# Nanobody replacements against an Hsp20/alpha crystallin family protein

The target is an Hsp20/alpha crystallin family protein from a Deltaproteobacteria bacterium.

Target sequence: MAEERKRVVVPMVNMMHDDGDTGLRIEVDLAGASKDSIELDMGTAGFCVRAEADSFRYESCFMLAHEVKPQEAKARFESGLLTVTVPFRESIHGHKVSIQ

Starting nanobody: QVQLQESGGGLVQPGGSLRLSCAASGDTSGVGIFGWYRQAPGHQRELVAVKFDEDREFYTESVKGRFTISRDNARKMVYLQMNSLKPEDTAVYYCNAAGAGDGGNSQFGVAYWGQGTQVTVSS

Co-folded model of the target and the binder:
Amino acid sequence: MAEERKRVVVPMVNMMHDDGDTGLRIEVDLAGASKDSIELDMGTAGFCVRAEADSFRYESCFMLAHEVKPQEAKARFESGLLTVTVPFRESIHGHKVSIQ
Amino acid sequence: QVQLQESGGGLVQPGGSLRLSCAASGDTSGVGIFGWYRQAPGHQRELVAVKFDEDREFYTESVKGRFTISRDNARKMVYLQMNSLKPEDTAVYYCNAAGAGDGGNSQFGVAYWGQGTQVTVSS
């Protein structure tokens, strides 16, 4: 009748600036998850991730310190690691002035 | 800083409905995400719904089609419409907000939580 709920695990997340300081590189540890079960939902100020493993599931949302362009996010899953790159909406390391 | 105040919890019969409200106050200019979480006795706090600054929503599977998160930016309000309630929905419901931080080198935003409102679904 009632289905026993799988244990929910919050994945480990590491975030860093990309090489050019123009965006974020986000690494989400989804060890044990099947690639086809991964759902990544990215907004301007955060993201949510869901994934299924044999005896548990990942489901969590994480907030970002700076706004990003979610439409330009790219994600890759390999060997249990979900890697996301996404540009910042605005520069975070100073204002660059164009010279005409 | 942001303060959050929930309301609308209570006792309801199975199949009933409740609407939770969350009022945000303080400096909300940097807040881009609102959400609802819940915690039942003996369970970890779990995600229920998140509303992104874009018109996107994320729901845990057990509430899809029954719960609707919405927000009113002008009034700084977030709502959770809860229909077809089940005993399994019994929990303390917490409003959550997050946005841009100034916490030095952290890439994680700043999260704010309300004190919670009790929802009890029982016959």

All structures and outcomes here come from computation, and no affinity is measured.

## Trial 1: A100L and F108Y

A100L and F108Y change the binder's CDR3 (numbering is sequential along each chain). A100 only grazes target A65, while F108 rests on target V13 and M15. The pair is predicted to weaken binding, so the starting design remains the incumbent.

L100 reaches target A65, H66 and E67. Y108 hydrogen-bonds to the backbone of target V13 and lies against M15 and F62. These added contacts do not explain the loss, and neither replacement can be blamed alone.

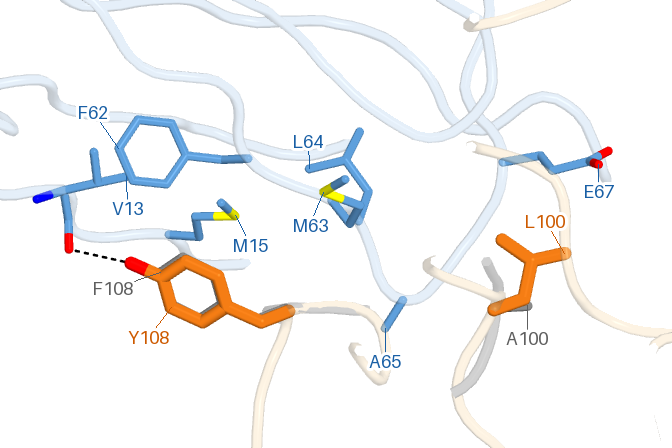
A100L and F108Y near target V13, M15, F62 and A65, with old side chains in gray, new ones in orange and target residues in blue. In every panel, a dashed line is a polar contact in that particular model; the discussion ignores those that don't recur across predictions.

## Trial 2: F52I

F52I replaces a CDR2 ring that lies across target G43, G46, F47 and C48. This is predicted to strengthen binding, and the variant becomes the incumbent.

I52 touches target D41 and C48, and binder R56 now also packs against D41, its salt-bridge partner. A compact, branched side chain may fit these strands better and leave room for the arginine to settle.

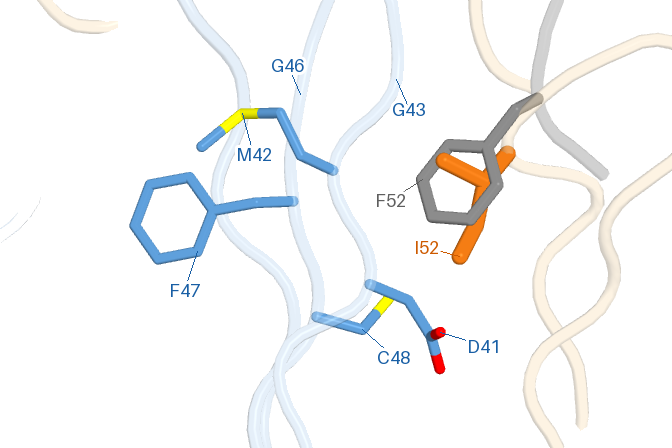
F52I beside target D41, G43, G46, F47 and C48.

## Trial 3: Y59D and G109H

Y59D in CDR2 and G109H in CDR3 alter residues that interact through their backbones: Y59 hydrogen-bonds to target R50, and G109 to the backbone of target M63. Predicted binding weakens, and the incumbent stays.

D59 keeps the bond to R50, but H109 has no stable contact. Binder A100 gains target M63, while binder I33 loses target A45 and G46, and binder L47 loses target S60. Histidine may disturb a close backbone approach that glycine allows, although the aspartate could also contribute.

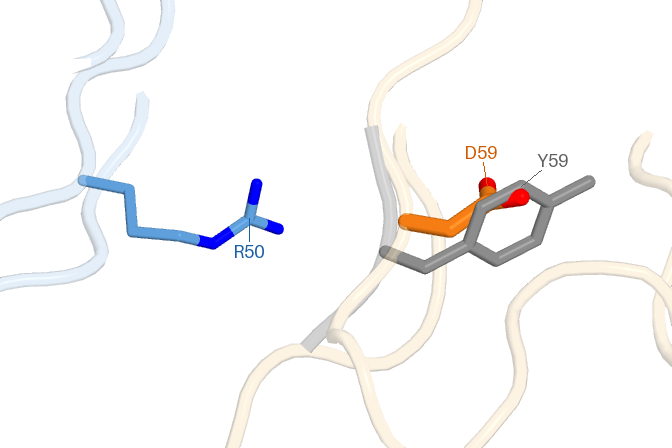
Y59D beside target R50.

## Trial 4: I52Y and D53E

I52Y and D53E enlarge neighboring CDR2 residues. I52 sits against target D41 and C48, and D53 skims target M42, G43 and T44. The combination is predicted to weaken binding greatly and is dropped.

The variant cannot be placed reliably on the target, so its contacts are unknown. Crowding by tyrosine would fit the earlier preference for isoleucine over phenylalanine, but its effect cannot be separated from that of D53E.

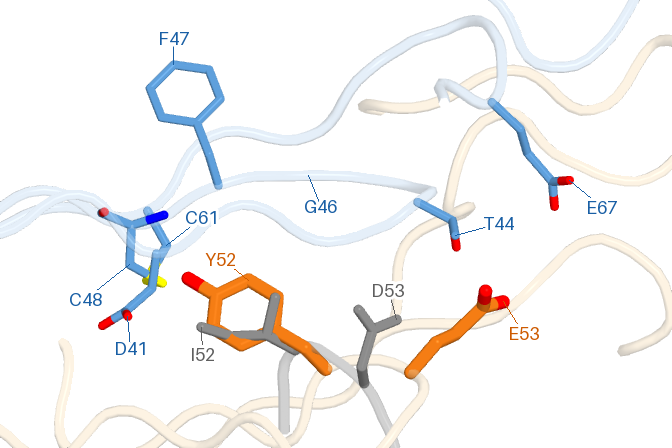
I52Y and D53E laid onto the earlier design's pose, near target D41, T44, F47 and C48.

## Trial 5: F58I

F58I removes a CDR2 ring that spans target C48, R50, E59 and C61. The result is a large predicted weakening, and the incumbent keeps F58.

No dependable bound arrangement emerges here either. Since this is a single replacement, it suggests that the site needs a broad, flat side chain to cover the target's strands.

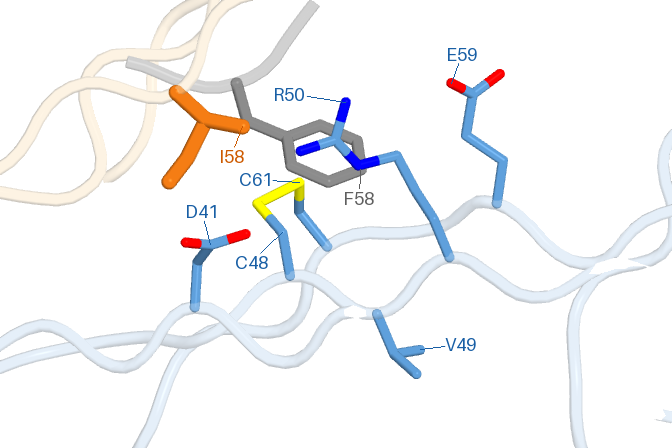
F58I near target C48, R50, E59 and C61.

## Trial 6: A98L

A98L lengthens a CDR3 residue whose methyl group touches target M63. Binding is predicted to strengthen, and L98 joins I52 in the incumbent.

Leucine reaches target F62 as well as M63, plausibly burying more hydrophobic surface. Elsewhere, binder D53 gains contact with target G43 and a hydrogen bond to T44. Binder I33 loses target A45, and binder L47 and F58 lose target C61, so the gain may involve a small shift across the interface.

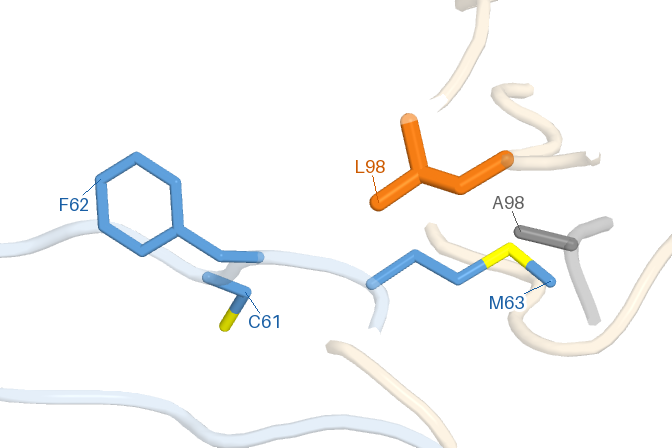
A98L beside target C61, F62 and M63.

## Trial 7: G99V

G99V adds a branched side chain in CDR3, where glycine only brushes target M63. Predicted binding is essentially unchanged, and G99 stays.

Valine makes the same marginal contact. Added hydrophobic bulk probably offers little when it does not lie against the target.

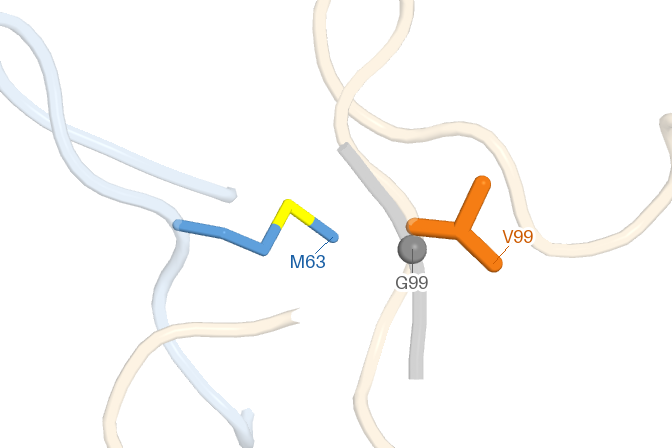
G99V near target M63.

## Trial 8: I52M and F108M

I52M and F108M put flexible methionines into CDR2 and CDR3. In the incumbent, I52 contacts target D41 and C48, and F108 covers target V13, N14 and M15. Together they are predicted to weaken binding sharply, and neither is kept.

M52 adds target F47 to that position's contacts, and M108 touches target V13, M15 and F62. Binder Q107 gains a backbone hydrogen bond with target A65, while binder D53 loses its hold on target G43 and T44. Methionine may cost more to order than the stiffer side chains it replaces, but the trial does not show which position matters more.

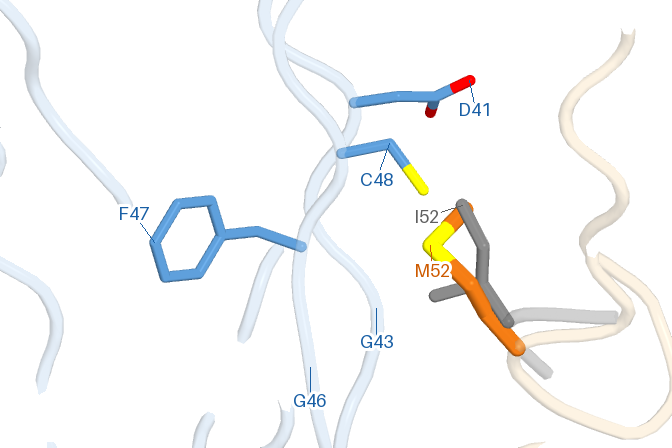
I52M near target D41, G43, F47 and C48.

## Trial 9: L98R and Q107S

L98R introduces a charge where leucine lies against target F62 and M63. Q107S shortens another CDR3 residue, which hydrogen-bonds to the backbone of target M15. Much weaker binding is predicted, leaving the incumbent in place.

R98 makes only glancing contact with target C61 and M63, and S107 with M63. Both the packing and the hydrogen bond are gone. Arginine probably suits this nonpolar patch poorly, though either loss could contribute.

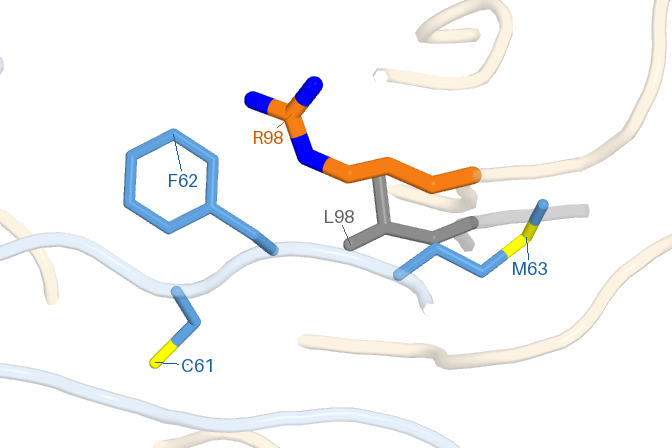
L98R beside target C61, F62 and M63.

## Trial 10: G32T

G32T gives a side chain to a CDR1 position that scarcely meets target M63. It leaves predicted binding about level and is not carried forward.

T32 rests on target A45. That contact may be too peripheral to matter, or may be offset by the loss of glycine's backbone freedom.

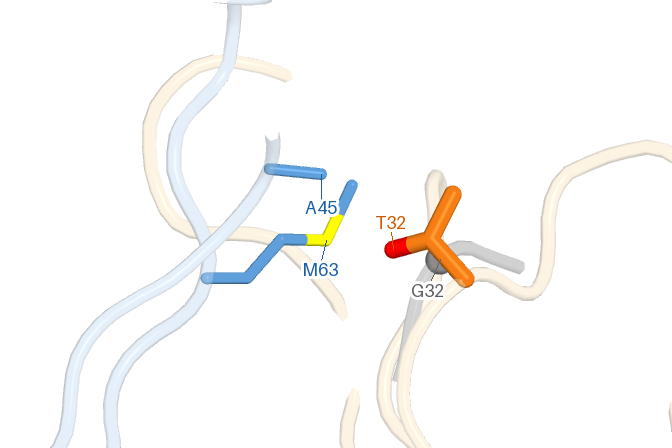
G32T near target A45 and M63.

## Trial 11: I33M and F58W

I33M changes a CDR1 residue touching target G46 and M63. F58W enlarges the CDR2 ring, which now lies on target D41, C48, R50 and E59. The pair is predicted to strengthen binding, and both enter the incumbent.

M33 keeps G46 and M63 and reaches target F62, which binder L98 ceases to touch. W58 spreads over target E39, D41, C48, V49 and R50 and hydrogen-bonds to E59. Tryptophan offers a wide face and a ring NH, which plausibly suit this mix of nonpolar and charged groups. Methionine's longer reach may also help, and this trial cannot divide the credit.

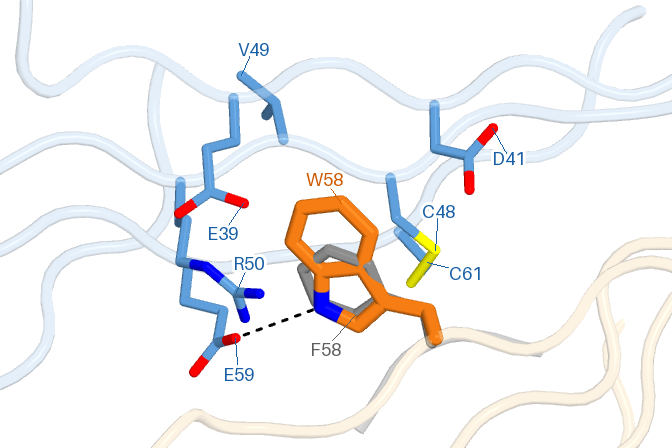
F58W among target E39, D41, C48, V49, R50 and E59.

## Trial 12: I52L and W58F

I52L moves the branch point of the side chain touching target D41 and C48. W58F restores phenylalanine where tryptophan covers target E39, D41 and C48 to R50 and bonds to E59. These replacements are predicted to weaken binding, so the incumbent holds.

L52 contacts target D41, F47 and C48. F58 still touches target D41, C48, R50 and E59, but lacks the E39 and V49 contacts and the hydrogen bond. This fits a benefit from tryptophan, although I52L may share responsibility.

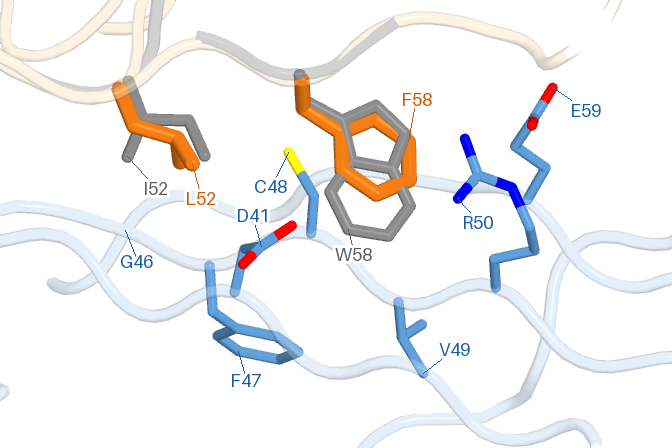
I52L and W58F near target D41, F47, C48, R50 and E59.

## Trial 13: W58I

W58I alone removes the same broad ring, which lies over the target strands around C48 and bonds to E59. Predicted binding weakens greatly, and W58 is retained.

I58 reaches only target D41, C48 and R50. Binder T60 loses its hydrogen bond to target E59, binder M33 loses target F62, and binder L47 shifts from target S60 to E59. Binder Q44 gains target R7. Isoleucine has now fared far worse than both phenylalanine and tryptophan, which supports a need for an aromatic face here.

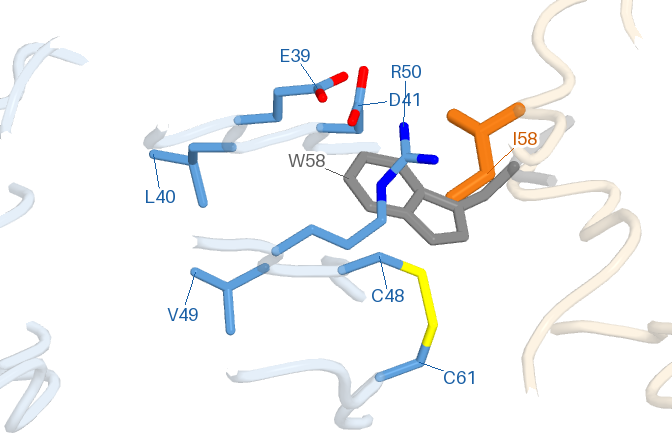
W58I near target E39, D41, C48, V49 and R50.

## Trial 14: M33Q and V50W

M33Q puts a polar amide where methionine meets target G46, F62 and M63. V50W enlarges a CDR2 residue seated on target C48 and C61. A steep weakening is predicted, and both are discarded.

Q33 hydrogen-bonds to the backbone of target A45 but gives up the packing. W50 touches the same two cysteines as valine, and binder L47 gains target E59. Lost hydrophobic contact at 33, crowding at 50, or both could account for the result.

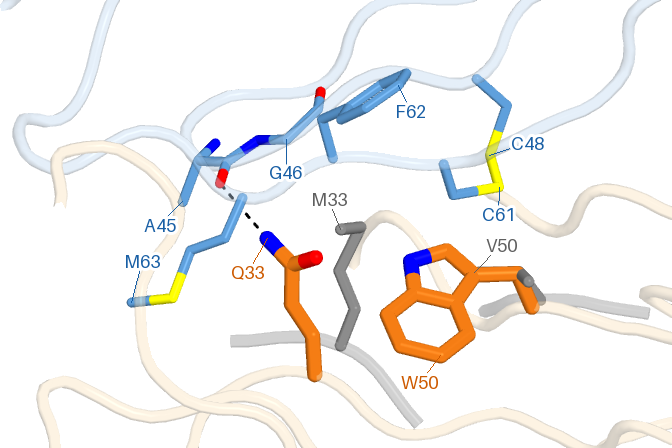
M33Q and V50W near target A45, C48, C61, F62 and M63.

## Trial 15: Q107E

Q107E adds a negative charge in CDR3, where the incumbent's glutamine only skirts target N14, M15 and M63. No appreciable change in binding is predicted, so Q107 remains.

E107 lies against target M15 and hydrogen-bonds to H17. The cost of drawing a carboxylate partly out of water may cancel what these contacts provide.

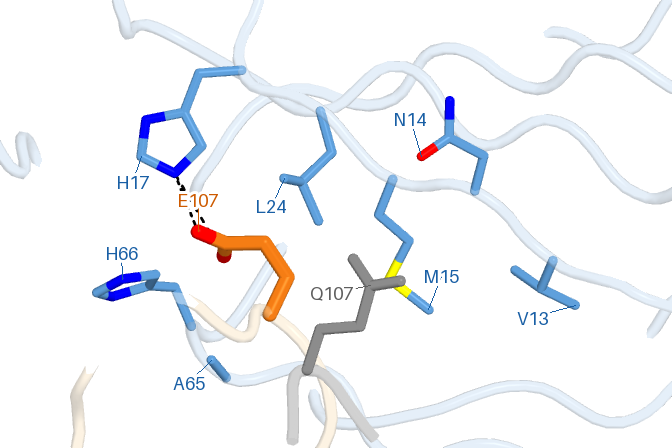
Q107E near target N14, M15 and H17.

## Trial 16: G99S

G99S places a small polar side chain at the CDR3 glycine that lightly brushes target M63. Predicted binding holds steady, and the incumbent is unchanged.

Serine, like valine earlier, hardly engages M63. This position appears to tolerate both without benefiting from either.

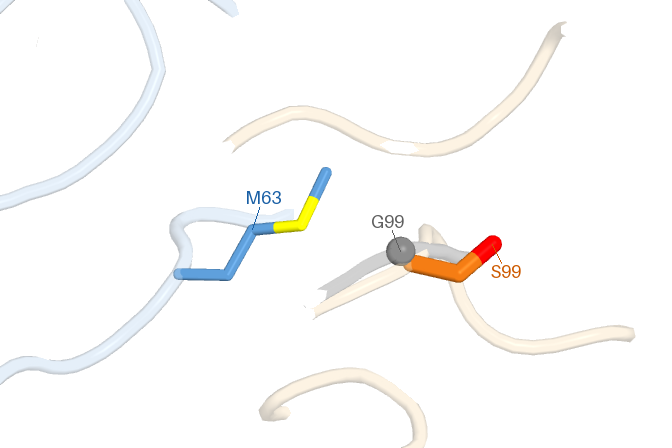
G99S near target M63.

## The design with I33M, F52I, F58W and A98L

The best design is the incumbent from trial 11. Its four replacements are together predicted to strengthen binding greatly over the start, and its interface is modelled with confidence.

Final nanobody: QVQLQESGGGLVQPGGSLRLSCAASGDTSGVGMFGWYRQAPGHQRELVAVKIDEDREWYTESVKGRFTISRDNARKMVYLQMNSLKPEDTAVYYCNALGAGDGGNSQFGVAYWGQGTQVTVSS

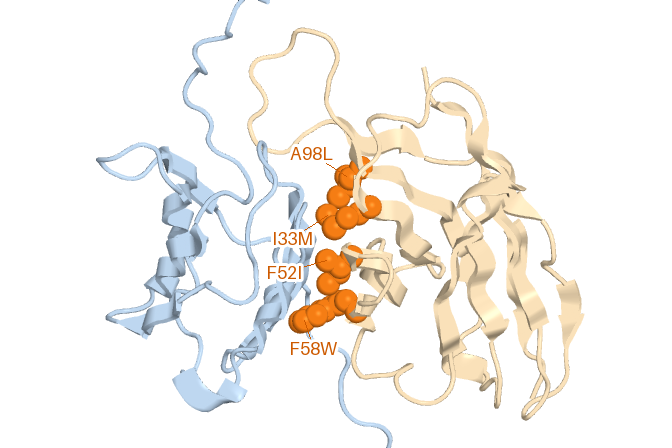
The final complex, with the target in pale blue, the binder in pale orange and the side chains from I33M, F52I, F58W and A98L as orange spheres.

## What this target wants from a binder

The predictions favor a CDR2 that fits closely over the target strands around C48. Binder position 58 needs a broad aromatic side chain, with tryptophan in the best design, while position 52 does best with compact isoleucine. Binder V50 and L47 continue this surface toward target C61.

At target F62 and M63, the predictions favor nonpolar side chains with some reach: leucine at binder position 98 and, less certainly, methionine at 33. Binder F108 covers target V13 and M15. Around this core, the model places salt bridges from binder R56, E61 and K64 to target D41, R50 and E39, respectively, though no trial tests them directly.

The clearest thing to avoid is isoleucine at binder position 58. Weaker binding is also predicted for variants with tyrosine, methionine or leucine at 52, glutamine at 33, tryptophan at 50, arginine at 98, tyrosine or methionine at 108, or histidine at 109, but each of these comes paired with another replacement. The single replacements at binder positions 32, 99 and 107 make little predicted difference, even when they add contacts.